Designing a minibinder against a radical SAM protein

An aspartate sits on an exposed strand of our target, offering a binder both its backbone for pairing and its charge for a salt bridge. Beside it lies a largely hydrophobic helical surface. The target is a radical SAM core domain-containing protein from an Anaerolineae bacterium.

Here is the target: MLRRTTQAQFSALVRAARERVPNVNITTDVIVGFPGETDAEFETSAAFIADMDFAGMHVFRYSKRPETAAARMRGHIAGNVAKKRSARLLALAAEQERRFTERNTGQTLPVLWEQVAGSTPDGFNNVGYTDNYIRVSCIHPRALTNLVTLATLQGYDEERGQMRVAPIIGGV

And here is the starting minibinder: SFTIEYTFNKKDANFFIVALTIIVNRRISIRLVFFYDDDDDDFGIKASVRSDDDASVVVEDDDEDDTVTVTITVSDRRR

Here is the predicted structure of the unmutated complex.
């Protein structure tokens, strides 16, 4: 059960981190469907999460385990209800991740290039992550795998579902 | 460098949020795991830090005030 005082405590911590570290990536892990969770309690929790603007969220469904105190509790949540709640939060997570990603447009950040996801006539499709864990891609004549480069975030590519960037590669 | 200190009231524990991960950069992250001890009816925080000596977290449990204080210290090693 989420209480307003506890929400204020989490909000204050998140705000303090964001004030100290511009572009900080703050992610959360949440559990849905704990025995006794009502629709009203879930909606309150979802509204709070929507206001927090997390960069990501891992959503776990409560799983009944034999021999635990929780297994003896009343008000176990039906599987289809827990699925709907999980889906609701996963959709919210995608929206928040997109918003966090887009807020970084125009910045130049370090990127660790992890793999080549394919080839095109214009070059390799390189995929990597920024220092604040934004998934990025670029089409480039070189495979950049295992390099760390600066890259400028150009804008979200709707067709690929990734932030497109321009790497800054040192050289003569 | 910076320091963040925040105090959680144990009586206001919640079961919905179970962890927060604060990623400062690829080399530095802090993870707070929130747990509820059914045997003691008590709230706790476990903290871990991934860094190369650039960050620390101290968790102080004050039973007299029913609070847990988290202090996060991050050093800027670039000059």

The binder's second strand pairs with the target strand carrying that aspartate, Asp29. Its first strand lies along the target helix from Gln9 to Arg20, and the connecting loop sets binder Phe16 and Ile17 against hydrophobic side chains. Every structure and every verdict on binding here is computed rather than measured. Each mutant is made from, and compared with, the working design, meaning the best so far.

1. Is V18T with I23T likely to harm binding? No, it is likely neutral, and we keep neither replacement. Both second-strand positions retain their backbone hydrogen bonds, to target Asp29 and Asn25 respectively. Binder Thr18 adds a hydrogen bond to the backbone of Asp29, while Thr23 loses the isoleucine's packing against target Asn25 and Tyr133. Gain and loss may cancel.

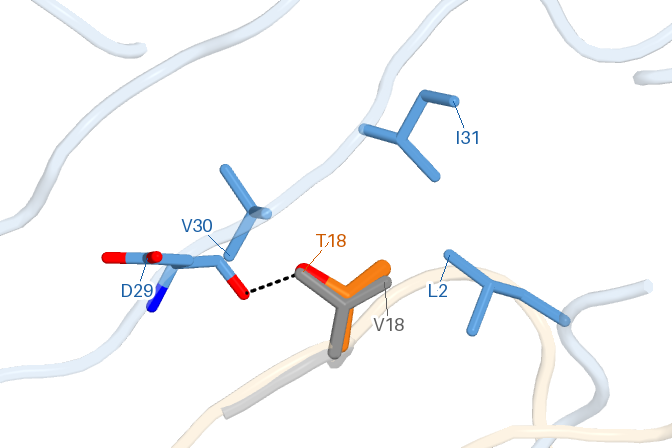
V18T near target Asp29, Val30 and Ile31, with the old side chain gray, the new one orange and target residues blue. Dashes in these pictures mark polar contacts in a single prediction; the text goes by what most predictions agree on, which may be fewer bonds.

2. In the computational model, does F2Y tighten or loosen the complex? It loosens it. On the first strand, tyrosine rests against target Arg20 and Val21 just as phenylalanine does, so the contacts do not explain the loss. Perhaps the added hydroxyl sheds water without finding a partner.

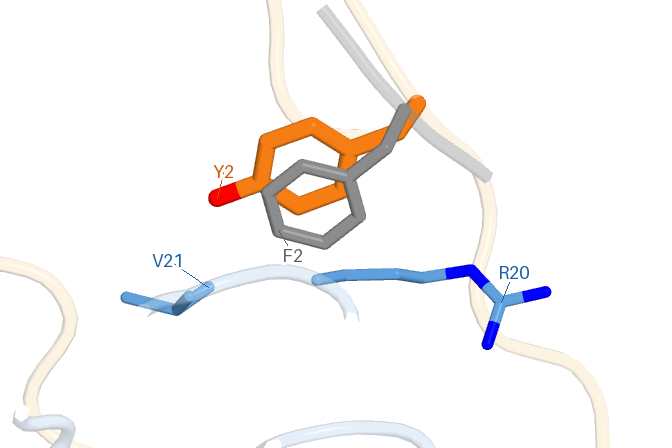
F2Y beside target Arg20 and Val21.

3. Is F2L with F8Y likely to strengthen binding? No, it probably weakens it. The smaller binder Leu2 still reaches target Arg20 but loses Val21. Farther along the first strand, binder Tyr8 keeps target Gln9 and Phe10 but trades Leu13 for Thr6. Each position gives up a hydrophobic partner, and either could be responsible.

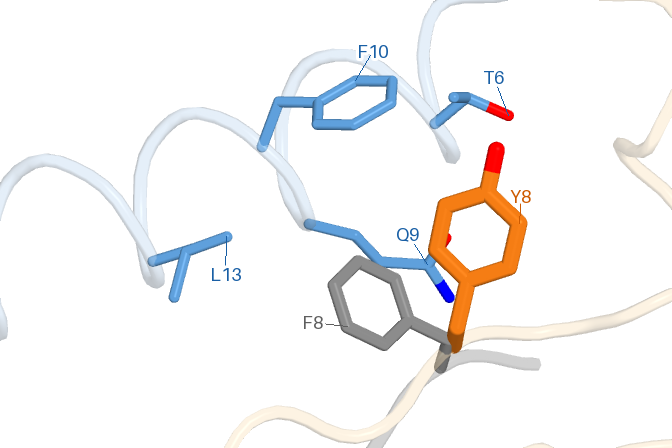
F8Y among target Thr6, Gln9, Phe10 and Leu13.

4. Is K11R with F34L likely to be harmful? Yes, and the predicted loss is large. In the binder's loop, Lys11 makes a backbone hydrogen bond to target Arg3, which the new arginine only grazes. On the third strand, binder Leu34 still meets target Phe10, but without an aromatic ring. We cannot separate the two effects.

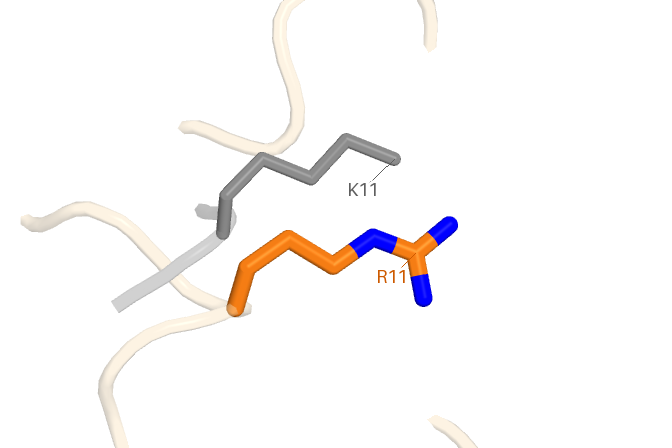
K11R, with no target residue near enough to be drawn.

5. Does A19H tighten or loosen the modelled complex? It loosens it. The histidine preserves the second strand's backbone bonds to target Thr28 and Asp29, and even adds a hydrogen bond to Asp29. Nearby, however, binder Leu20 shifts from target Thr28 to Ile26, and binder Ile22 loses target Ala17. The extra bulk may disturb how the strand sits.

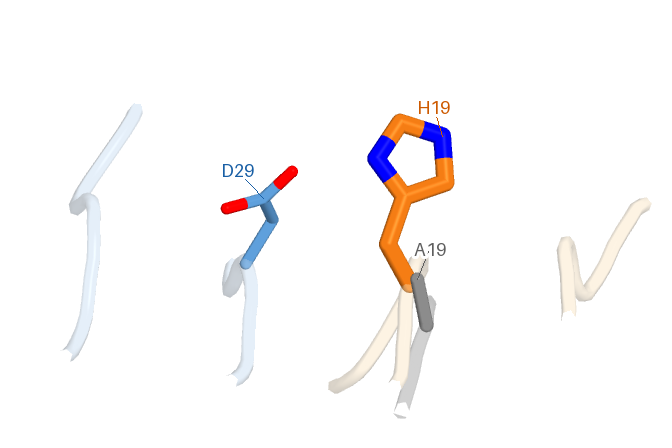
A19H beside target Asp29.

6. Is I23T with F43M likely to strengthen binding? Yes, likely, and this mutant becomes the working design. Binder Thr23 keeps its backbone bond to target Asn25 and this time retains contact with Tyr133. Binder Met43, on the fourth strand, has no lasting contact with the target, nor does the phenylalanine it replaces. In the loop, binder Asp12 now hydrogen-bonds to target Thr5, and binder Asn14 moves from target Thr6 to Phe10. An adjustment through the fold is plausible, but neither replacement is tested alone.

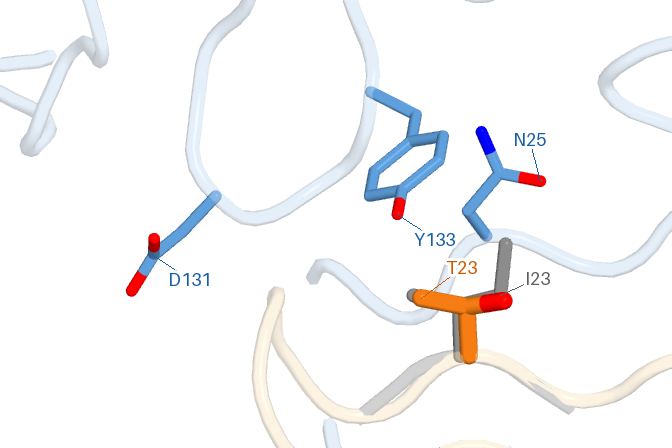
I23T near target Asn25, Asp131 and Tyr133.

7. Is A13V likely to hurt binding? No, it is likely beneficial, and we carry it forward. This loop alanine only brushes target Met1, Arg3 and Thr6, and valine sits just as lightly by Arg3 and Arg4. Binder Asn9 gains a backbone hydrogen bond to target Gln9, while other contacts disappear. Direct packing explains little; the branched side chain may restrict the loop's shape.

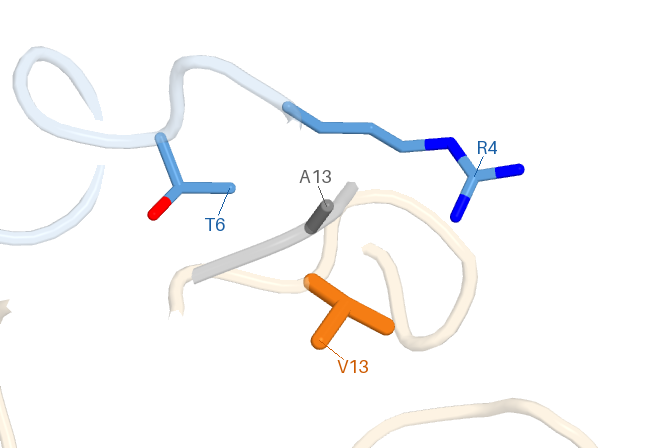
A13V near target Arg4 and Thr6.

8. In the model, does F16W make the complex tighter or looser? Looser. Binder Phe16 nestles among target Val30, Ser45, Ile49 and Leu89. Tryptophan keeps these, reaches target Met1, Leu2 and Phe42, and hydrogen-bonds to Glu37. But its binder neighbours Ile17 and Val18 lose target Phe48 and Val30 respectively, suggesting that the larger ring fits at their expense.

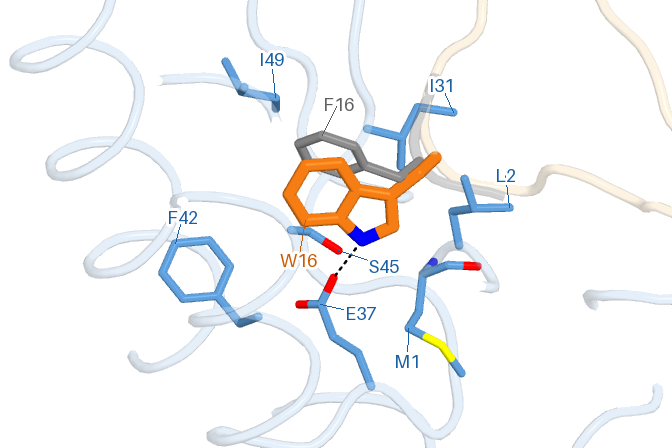
F16W among target Met1, Leu2, Glu37, Phe42, Ser45 and Ile49.

9. Should we expect V18A to strengthen binding? No, it is probably neutral, so valine stays. Alanine loses target Val30 but still pairs with the backbone of Asp29 and touches Ile31. This strand position seems to work mainly through its main chain.

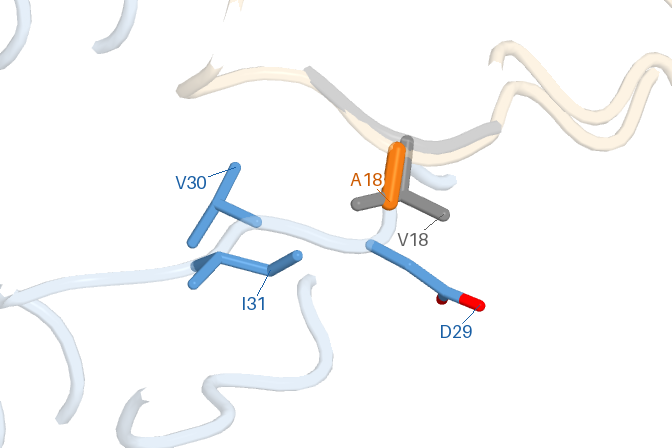
V18A beside target Asp29, Val30 and Ile31.

10. Is V24I likely to be harmful to binding? No, likely neutral, and the working design stands. Near the end of the binder's second strand, either side chain leans on target Val21. The added carbon finds no new partner, and contacts elsewhere are both gained and lost.

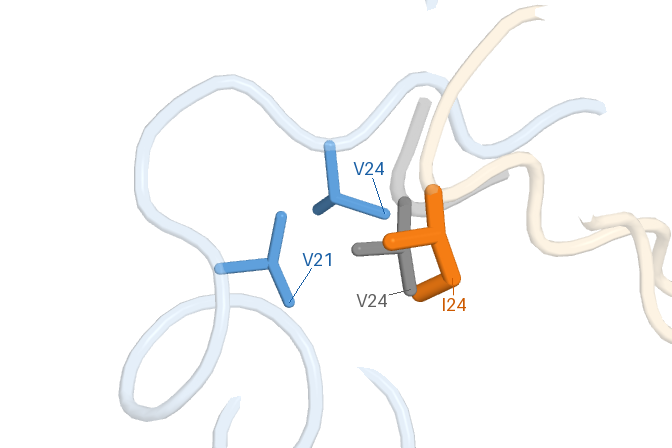
V24I in the binder, beside the target's Val21 and Val24.

11. Does Y6Q with V24I tighten or loosen the computed complex? It tightens it, and both replacements join the working design. On the first strand, binder Gln6 keeps target Gln9 and exchanges Ala12 for Leu13, while binder Ile24 stays on target Val21. Since V24I alone is neutral, the evidence points to Y6Q, by itself or in combination. A slim, flexible side chain may suit this stretch of helix better than a ring.

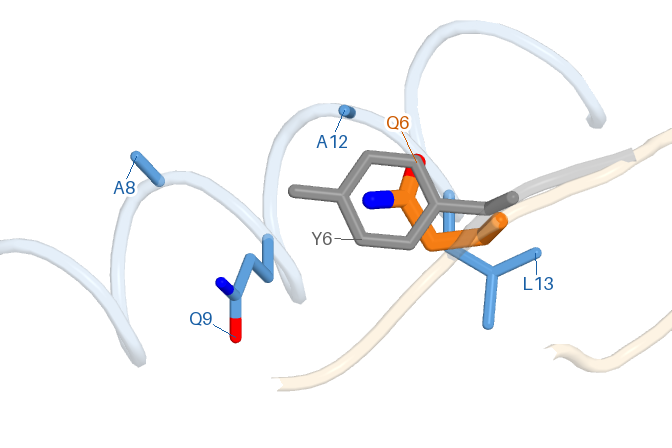
Y6Q against target Ala8, Gln9, Ala12 and Leu13.

12. Is V18T with I45V likely to improve binding? No, it is probably neutral, and we leave it behind. Binder Thr18 again adds a hydrogen bond to the backbone of target Asp29, in place of valine's packing on that residue. Binder position 45, on the fourth strand, makes no persistent target contact before or after.

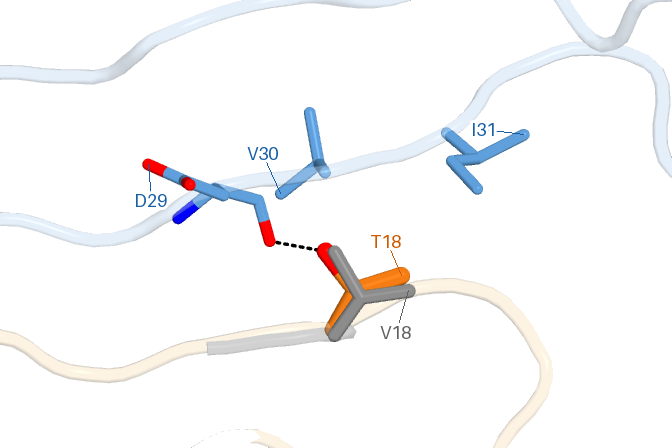
V18T beside target Asp29, Val30 and Ile31.

13. Is R26F likely to damage binding? No, likely neutral, and arginine stays. In its loop, binder Arg26 touches target Leu112, forms a salt bridge with Asp131 and hydrogen-bonds to the backbone of Tyr129. Phenylalanine gives up those polar bonds but extends the packing to target Pro110, Val111 and Thr130, which apparently compensates.

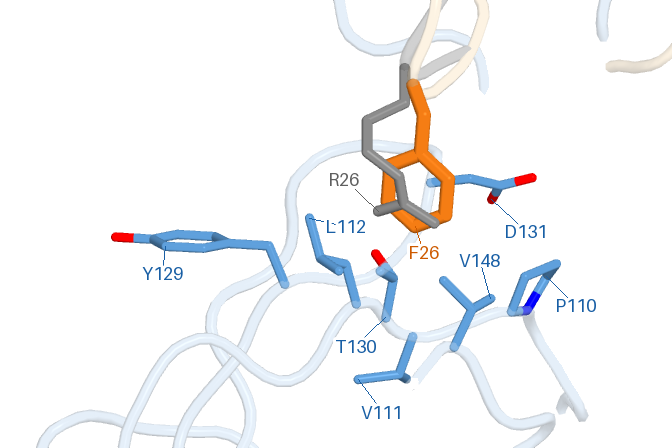
R26F among target Pro110, Val111, Leu112, Tyr129, Thr130 and Asp131.

14. In the model, does I4E with A19Y tighten or loosen the complex? It loosens it greatly. Binder Ile4 covers target Ala16, Ala17 and Arg20, whereas glutamate keeps only Ala16 and forms no salt bridge with Arg20. Binder Tyr19 preserves the pairing with target Asp29. A charge on a nonpolar patch and bulk in the paired strand could both contribute.

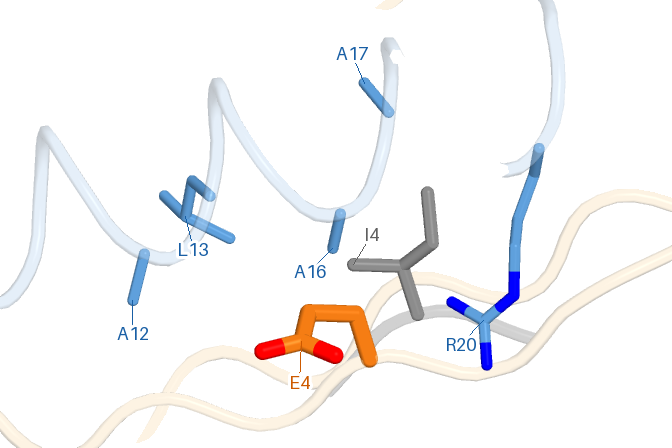
I4E near target Leu13, Ala16, Ala17 and Arg20.

15. Is V18R with I22M likely to strengthen binding? No, probably neutral, so neither is kept. Binder Arg18 holds the backbone bond to target Asp29 and the contact with Ile31, and adds Val30. Binder Met22 lies against target Ile26, as isoleucine does. Once more, position 18 appears tolerant.

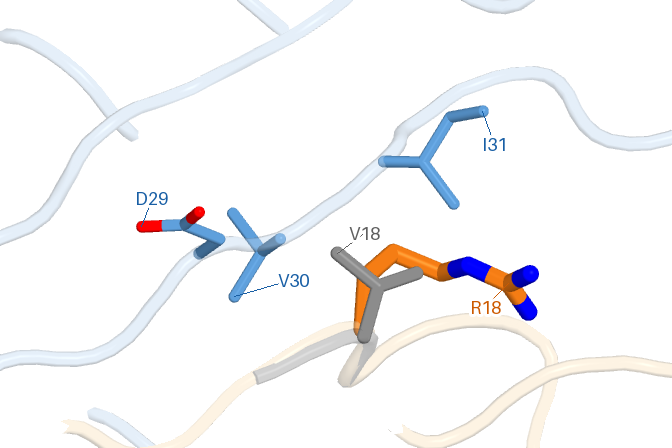
V18R beside target Asp29, Val30 and Ile31.

16. Is I4Y with A19K likely to harm binding? Yes, likely. Binder Tyr4 gains target Leu13 and a hydrogen bond to the backbone of Ala12, but loses Ala17. Binder Lys19 forms a salt bridge with target Asp29 while binder Arg31 loses its own, so the new bridge may merely displace the old. Either replacement could account for the decline.

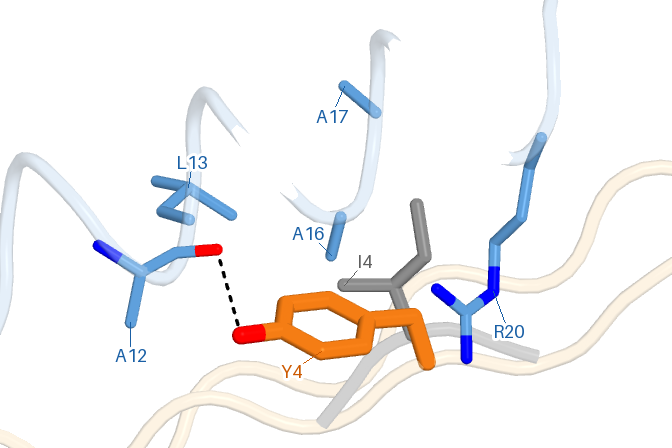
I4Y near target Ala12, Leu13, Ala16, Ala17 and Arg20.

The best design overall is mutant 11, carrying Y6Q, A13V, I23T, V24I and F43M. It is predicted to bind far better than the start, with a confidently modelled interface.

Its sequence is: SFTIEQTFNKKDVNFFIVALTITINRRISIRLVFFYDDDDDDMGIKASVRSDDDASVVVEDDDEDDTVTVTITVSDRRR

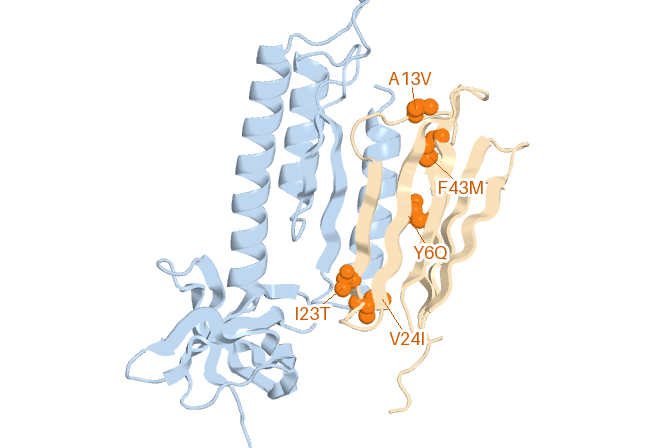
The final complex, with the target pale blue, the binder pale orange and side chains that differ from the start as orange spheres.

So what does this target want? The predictions favor a binder strand, positions 18 to 23, paired with the target backbone from Asp29 to Asn25. Around it they favor hydrophobic side chains: binder Phe16 against target Val30 and Ile49, binder Phe8, Ile17, Leu20 and Phe34 around target Phe10, and binder Phe2 and Ile4 by target Arg20. Several of these are supported only by contacts or paired replacements. Glutamine at binder position 6 and valine at 13 are favored, as is Thr23 together with Met43, while Arg31 supplies the countercharge for target Asp29.

The models leave room for varied side chains at binder position 18, and for arginine or phenylalanine at 26. They advise against tyrosine at 2 and tryptophan at 16 and, less certainly, against charge or a ring at 4. They also favor a small residue at 19, since every mutant that enlarges that alanine is predicted to bind less well, even when it gains a bond to the target.